# Fitting a minibinder to a Bacteroidales deaminase-reductase domain

The binder covered a surface of short helical stretches, loops and a little strand, where acidic side chains lay beside aromatic and aliphatic ones. This surface belonged to a bacterial bifunctional deaminase-reductase C-terminal domain-containing protein from Bacteroidales. Every structure and binding effect described here was predicted by computation, not measured.

Target sequence: MAKIQLLAVISIDGCPMKLHPRKRLLQTEDYGMDEIRANALYKLTSDYSVSVLQEWREEGGSICHLLEVTAGNTEYANGLLRMNVIDEIILYVVPTIDGNGAHFFKSALPMNDWRLMENKTYRDGVIRLTYHKEPRT

Starting binder, 68 residues: SEEERRELEEFVRSKASQLEQFARFLLRRAIERTGSSEGVSVKQEVTVQKRINGRVYPSTIEVTVSAN

The two are predicted to dock like this:
């Protein structure tokens, strides 16, 4: 069960994006984001240190905290990835090339494996991918 | 409606339980740092929201836990 989830919406070329409200045209497509947000207890901000989150991850139970990636918190999000704090990545890829070069995934991320747990495609070309971190040992 | 109210109440109750568990984790962490449980307490507050039948219902939940 994931305790620290990262939720990112990116372009095809890996830049942070918003799921734009084509939703007004596709009212049956909610992308599942409301459920993801409702499942979490806290929306993480940089007020929560890596140390606290690492200790919390080692506790029993299934309480989830969610980091929603924005253009303004990519450094914090990459820091959590570098410190192996993130248990689950929920990735939405929108069918757009941004082209500005402001990629979400930065250098010096640890090389590790992730297991694909779920993928969903939507009629507007959005895809959702859910990855759990593979145990190292 | 009554069904919507029940669903929201269950959601809030579940989140309050989760907040208490997290607050107790923080309490234990604080006790370990001071080496004493005397007078240690933790207060946590969170705002959560639930969509029910197309409407979003926010709720603010506050918990205080103490070592006794």
């Amino acid at each position: 069960m994931a305790k620290i989830q990262l939720l990112a919406v990116i372009s095809i070329d890996g830049c942070p994006m918003k799921l734009h409200p084509r939703k007004r045209l596709l009212q049956t497509e909610d992308y599942g984001m409301d459920e993801i947000r409702a499942n979490a207890l806290y929306k993480l901000t940089s007020d929560y240190s890596v140390s606290v989150l690492q200790e919390w991850r080692e506790e029993g139970g299934s309480i989830c905290h969610l980091l929603e990636v924005t253009a303004g918190n990519t450094e914090y999000a990459n820091g959590l990835l570098r410190m192996n704090v993130i248990d689950e990545i929920i990735l939405y890829v929108v069918p757009t090339i941004d082209g500005n070069g402001a990629h979400f995934f930065k250098s010096a991320l640890p090389m590790n494996d992730w297991r694909l747990m779920e993928n969903k495609t939507y009629r507007d070309g959005v895809i959702r991918l859910t990855y759990h971190k593979e145990p190292r040992t | 409606s009554e069904e919507e109210r029940r669903e929201l109440e269950e959601f809030v109750r579940s989140k309050a339980s989760q907040l208490e568990q997290f607050a107790r984790f923080l309490l234990r962490r604080a006790i370990e740092r001071t080496g004493s449980s005397e007078g240690v307490s933790v207060k946590q507050e969170v705002t959560v929201q639930k969509r029910i039948n197309g409407r979003v219902y926010p709720s603010t939940i506050e918990v205080t836990v103490s070592a006794n």

The binder's first helix and first strand faced the target, from around its D34 to its H65. Each step made substitutions in the best binder so far, called the template, and was compared with it.

## 1. K15Q, F25Q, L26Y

These helix substitutions were predicted to be very damaging. Binder K15 had hydrogen-bonded to the backbone of target A38, N39 and A40, F25 had rested against target E55, W56 and E59, and L26 had grazed target V52. The variant could not be placed reliably, perhaps because it gave up both a charged donor and a contacting ring.

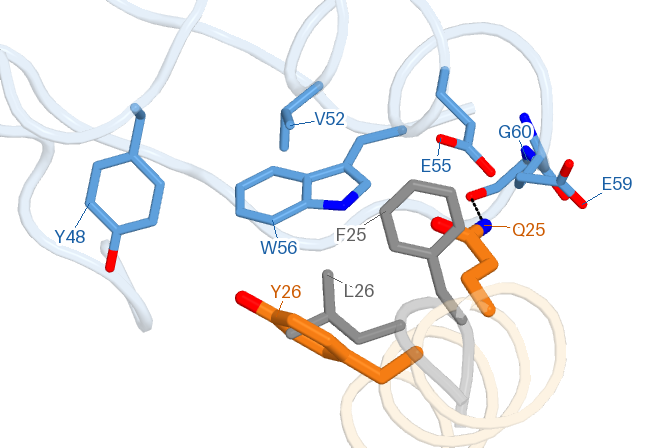
F25Q and L26Y near target V52, E55, W56 and E59, with old side chains gray, new ones orange and target residues blue. The close-ups each come from a single predicted structure, whose polar contacts are dashed; the discussion ignores those that don't recur across predictions.

## 2. K15L, L26W, R29H

Predicted binding was greatly reduced, and the binder's position became uncertain. Leucine's side chain cannot donate the hydrogen bonds that K15 had made. Histidine, shorter and mostly neutral, was probably a poor replacement for R29, which had formed a salt bridge with target E55 and a hydrogen bond with target S51.

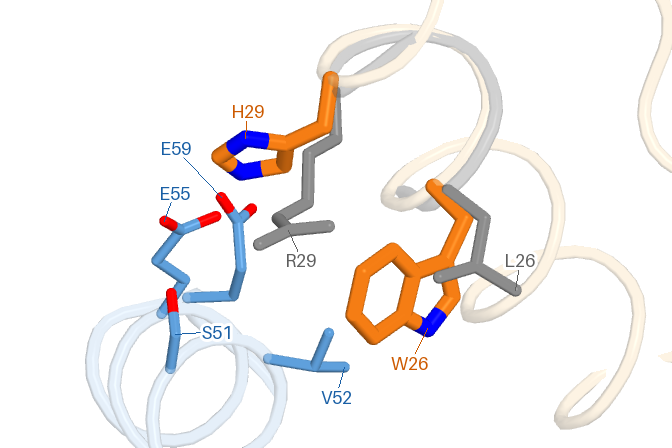
R29H and L26W, laid onto the earlier design's pose, near target S51, V52 and E55.

## 3. F25Y, R29N, Q44Y

The predicted effect was strongly negative. Position 25 gained a hydroxyl, position 29 lost its positive charge, and a bulky ring replaced Q44, the strand residue that had hydrogen-bonded to target Y42. Without a dependable model of the complex, these effects could not be separated.

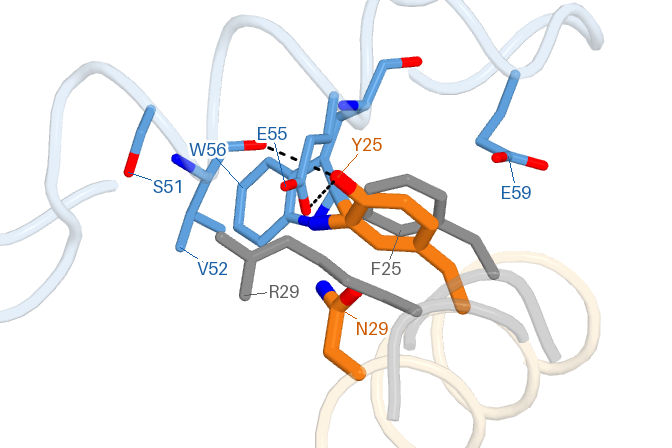
F25Y and R29N near target S51, E55, W56 and E59.

## 4. S14L, Q18M, E20V

This variant was predicted to bind better and became the template. Binder Q18 had lain against target L41 and I63, and methionine also reached A40, plausibly because its flexible, nonpolar chain suited that patch. Positions 14 and 20 made no lasting target contact before or after. Binder K15 exchanged a backbone hydrogen bond to target N39 for one to R37, while binder R28 lost its salt bridge with target E59. No single substitution could be credited.

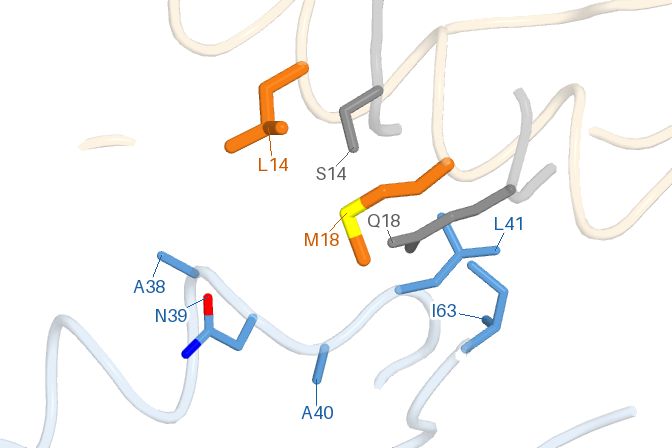
Q18M and S14L with target A38, N39, A40, L41 and I63.

## 5. F25Y, Q44I

A large predicted loss followed, with no trustworthy binding position. In the new template, F25 had touched target M1 and W56, and Q44 still hydrogen-bonded to target Y42. Isoleucine's side chain cannot make that bond, and tyrosine's hydroxyl may have been hard to accommodate.

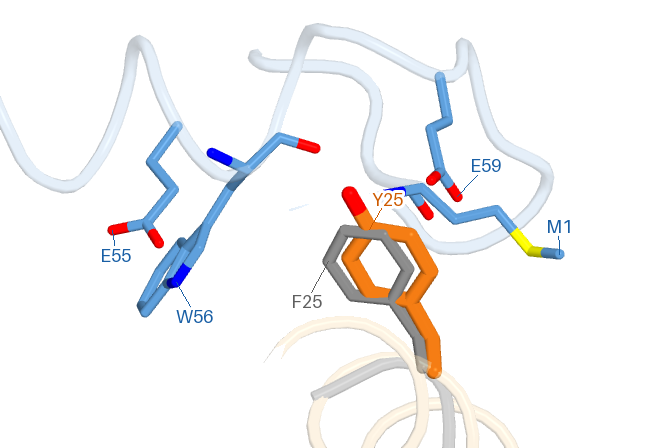
F25Y, laid onto the earlier design's pose, near target M1, E55, W56 and E59.

## 6. M18N, R29H, Q44M

The design was predicted to bind much worse, and the binder shifted on the target. The shorter N18 kept target I63 but lost A40 and L41. R29 had bonded to the backbone of target E55 and paired with E58, whereas H29 simply leaned on V52. M44 touched target Y42 without glutamine's hydrogen bond. Losing these directional polar contacts may have let the binder slide.

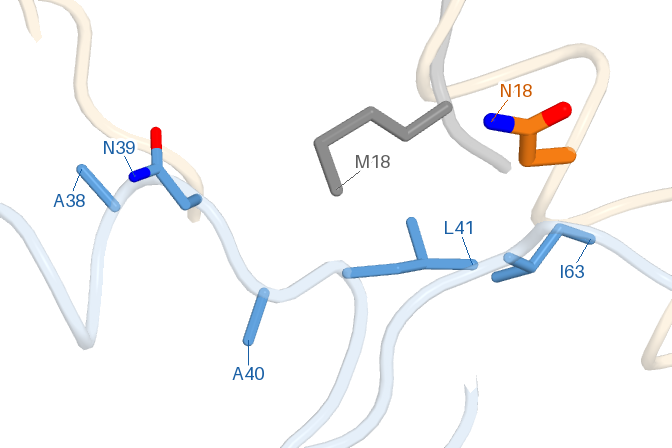
M18N near target A40, L41 and I63.

## 7. M18Q, T47E

The pair was predicted to be highly advantageous and was carried forward. The restored Q18 touched target I63, giving up methionine's contacts with A40 and L41, and strand position 47 stayed clear of the target. Elsewhere, binder K15 returned from target R37 to N39, and binder Q21 and F22 both engaged target E59, the former through a hydrogen bond.

The substituted residues' own contacts did not explain the result. It did suggest that methionine's extra packing in step 4 had been dispensable.

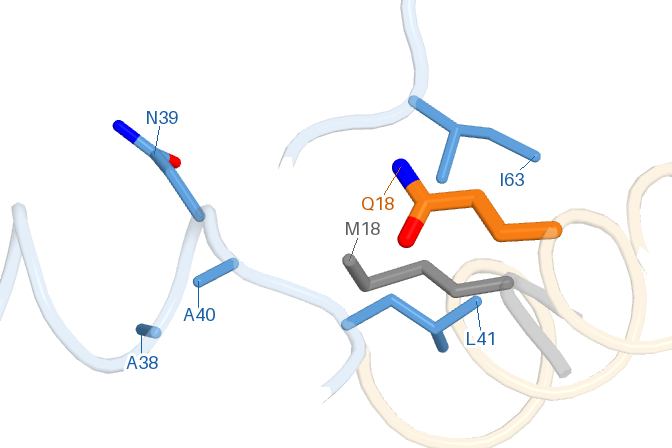
M18Q near target A40, L41 and I63.

## 8. E45K, V46A

Predicted binding was essentially unchanged, so the template was kept. Binder position 45 only brushed target Y42 with either charge. V46 had contacted target L41 and Y42, while the smaller alanine retained Y42 alone. Binder R51 also gained a salt bridge with target D30. This part of the strand appeared forgiving, although opposing effects could have cancelled.

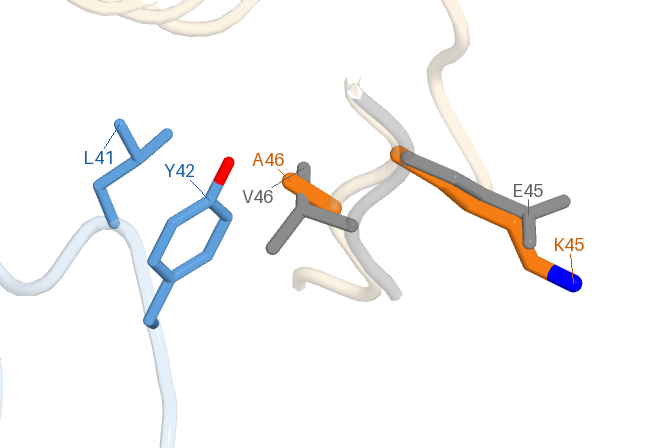
V46A and E45K beside target L41 and Y42.

## 9. K15Y, F22W

These substitutions were predicted to be severely damaging, and no reliable complex emerged. Binder F22 had nestled among target L41, Y42, W56, E59 and H65, where tryptophan may have been too large. Tyrosine at 15 also removed the amino group that had bonded to the target backbone.

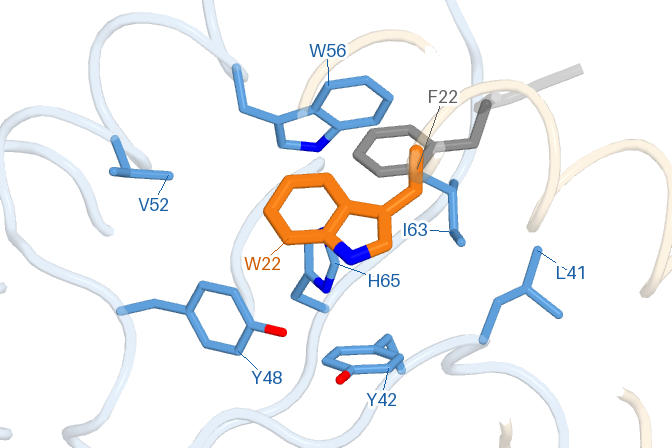
F22W among target L41, Y42, W56 and H65.

## 10. K15R, F22Y, F25A

Predicted binding was sharply reduced, and the binder had no convincing placement. Arginine preserved K15's charge but changed the geometry of its donors. Tyrosine added a hydroxyl within F22's largely nonpolar site, and alanine removed the ring that had lain along target E55, E58 and E59. Any of these could have been responsible.

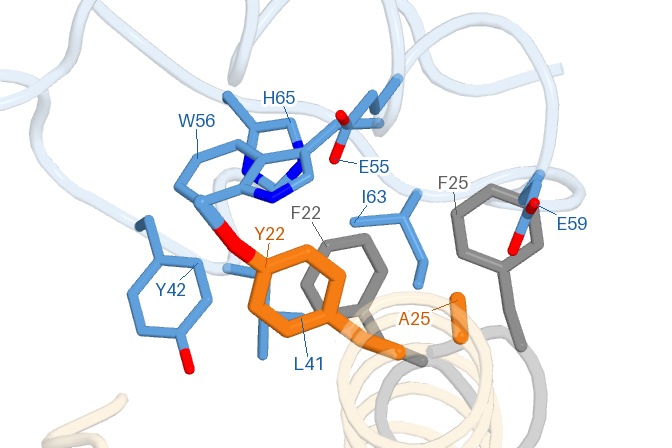
F22Y and F25A near target Y42, E55, W56 and E59.

## 11. F22V, R29K, R33W

The predicted effect was negative. V22 still reached target L41 and Y42 but not W56, E59 or H65, suggesting an underfilled site. R29 had formed salt bridges with target E55 and E58, whereas K29 scarcely met E55 despite its charge. R33 had also paired with E55, and W33 found no stable partner. Binder R28 regained its bridge to target E59, apparently without making up the difference.

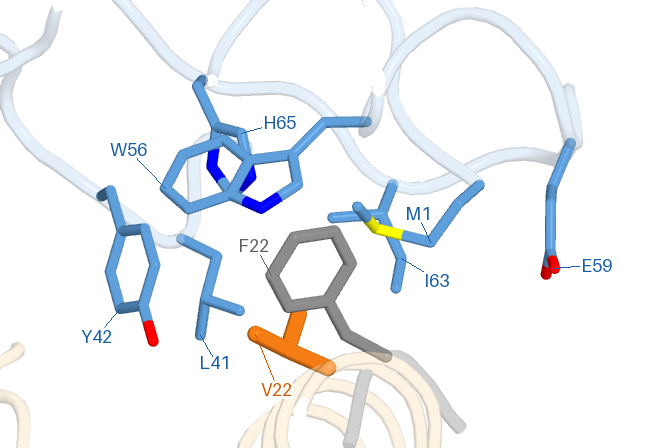
F22V among target L41, Y42, W56, E59 and H65.

## 12. S1G, V56L, P58I

A predicted gain made this variant the template. Neither the binder's N-terminal residue nor positions 56 and 58 in its second strand contacted the target consistently, before or after. The only new contact joined binder Q49 to target R37. Proline lacks the backbone NH used in strand pairing, so replacing it may have steadied the fold, though this was not tested alone.

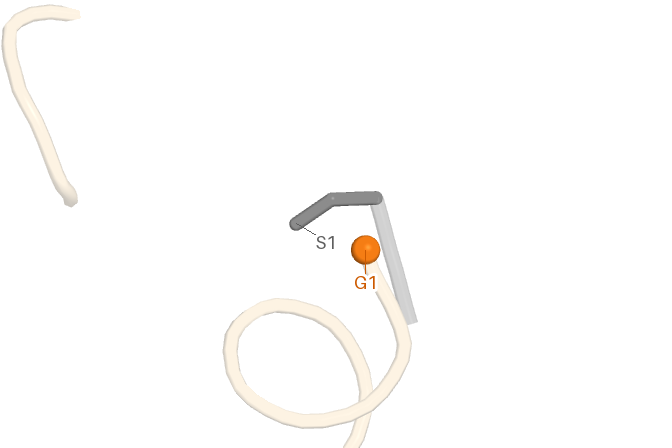
S1G, with no target residue close enough to be drawn.

## 13. E45V, V46F, R51Q

This design was predicted to bind far worse. Binder R51 had formed a salt bridge with target D34, and neutral glutamine lost contact altogether. F46 touched target L41 and Y42, as valine had, while V45 lost a marginal contact with Y42. The missing bridge was a plausible cause, but crowding by F46 could not be excluded.

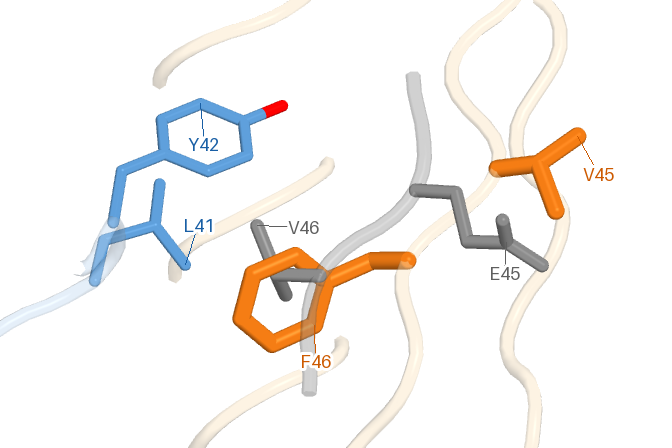
V46F and E45V beside target L41 and Y42.

## 14. K15I, Q21K, L26R

The outcome was a large predicted loss, leaving the binding position unresolved. Isoleucine could not reproduce K15's hydrogen bonds to the target backbone. Lysine replaced Q21, which had engaged target E59 and I63, and arginine put a charge where L26 had skimmed target W56. Every variant lacking K15 had lost its placement, though each carried other substitutions too.

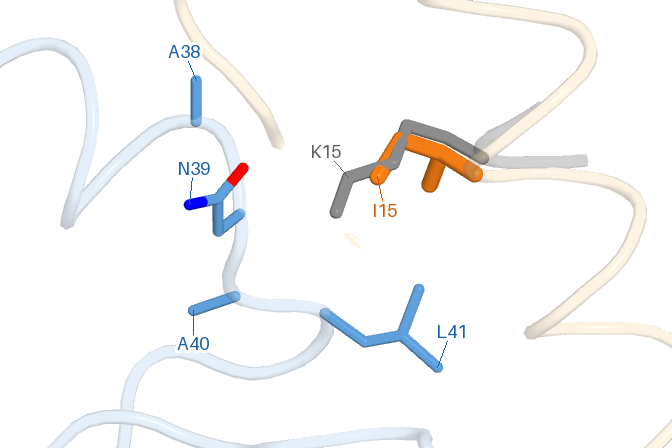
K15I, laid onto the earlier design's pose, near target A38, N39, A40 and L41.

## 15. Q49I, R51Y

These strand substitutions were predicted to be very damaging. Q49 had rested on target R37, whereas I49 only grazed A38. Y51 stayed against target D34 but could not form a salt bridge. Along the binder's helix, F22 lost target L41 and E59 and met Y48. Together with step 13, this suggested that D34 needed a positively charged partner.

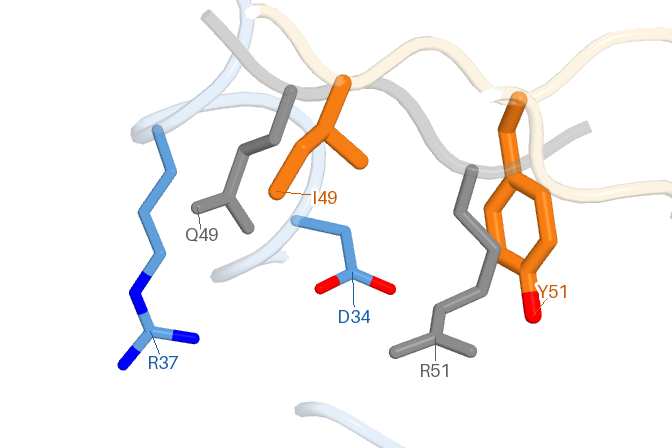
R51Y and Q49I near target D34 and R37.

## 16. Q21R, S59V

The pair was predicted to be tolerated, with no clear change, and the template remained. Binder Q21 had hydrogen-bonded to target E59 and touched I63, while arginine only skirted both. Binder position 59, in the second strand, stayed away from the target. Q21's hydrogen bond therefore seemed nonessential.

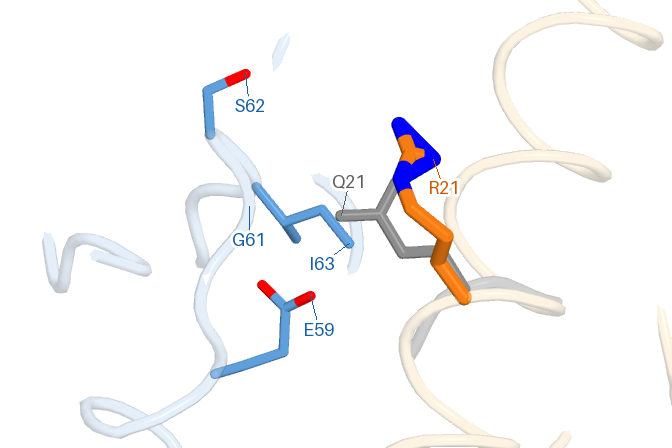
Q21R near target E59, G61, S62 and I63.

## The final design

The best design came from step 12 and was predicted to bind far better than the start, with a confidently modelled interface.

Final binder: GEEERRELEEFVRLKASQLVQFARFLLRRAIERTGSSEGVSVKQEVEVQKRINGRLYISTIEVTVSAN

It carried S1G, S14L, E20V, T47E, V56L and P58I. None of these residues held a steady target contact, so they may have acted through the binder's fold or the positioning of its contacting side chains.

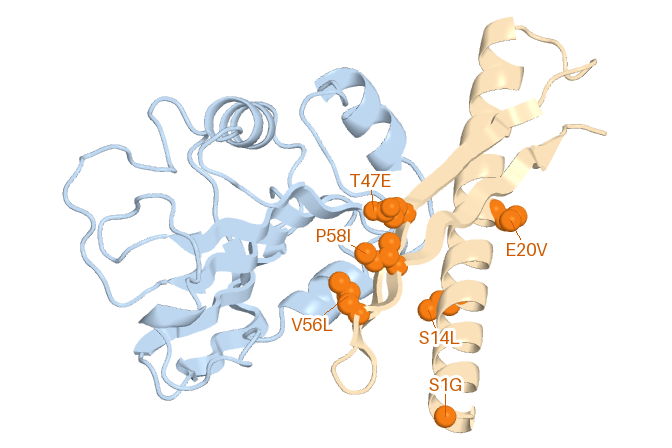
The final complex, with the target pale blue, the binder pale orange and side chains that differ from the start as orange spheres.

## What this target wants from a binder

Because substitutions came in groups, preferences at single positions remained inferences. On the binder's helix, the predictions favored lysine at 15 to bond with the backbone of target A38 to A40, phenylalanine at 22 among target L41, Y42, W56 and H65, and phenylalanine at 25 along target E55, E58 and E59. They also favored arginines at 29 and, with less evidence, 33, facing that acidic patch. Glutamine served well at 18, beside target L41 and I63. F11 and L19 supplied nonpolar contacts but were never varied.

On the binder's strand, the predictions favored glutamine at 44 to hydrogen-bond with target Y42, a small nonpolar residue at 46, glutamine at 49 against target R37, and arginine at 51 opposite target D34. Positions 21 and 45 allowed some variation. The predictions argued against replacing K15, resizing or hydroxylating the rings at 22 and 25, enlarging L26, or removing the arginines that paired with the target's acidic residues.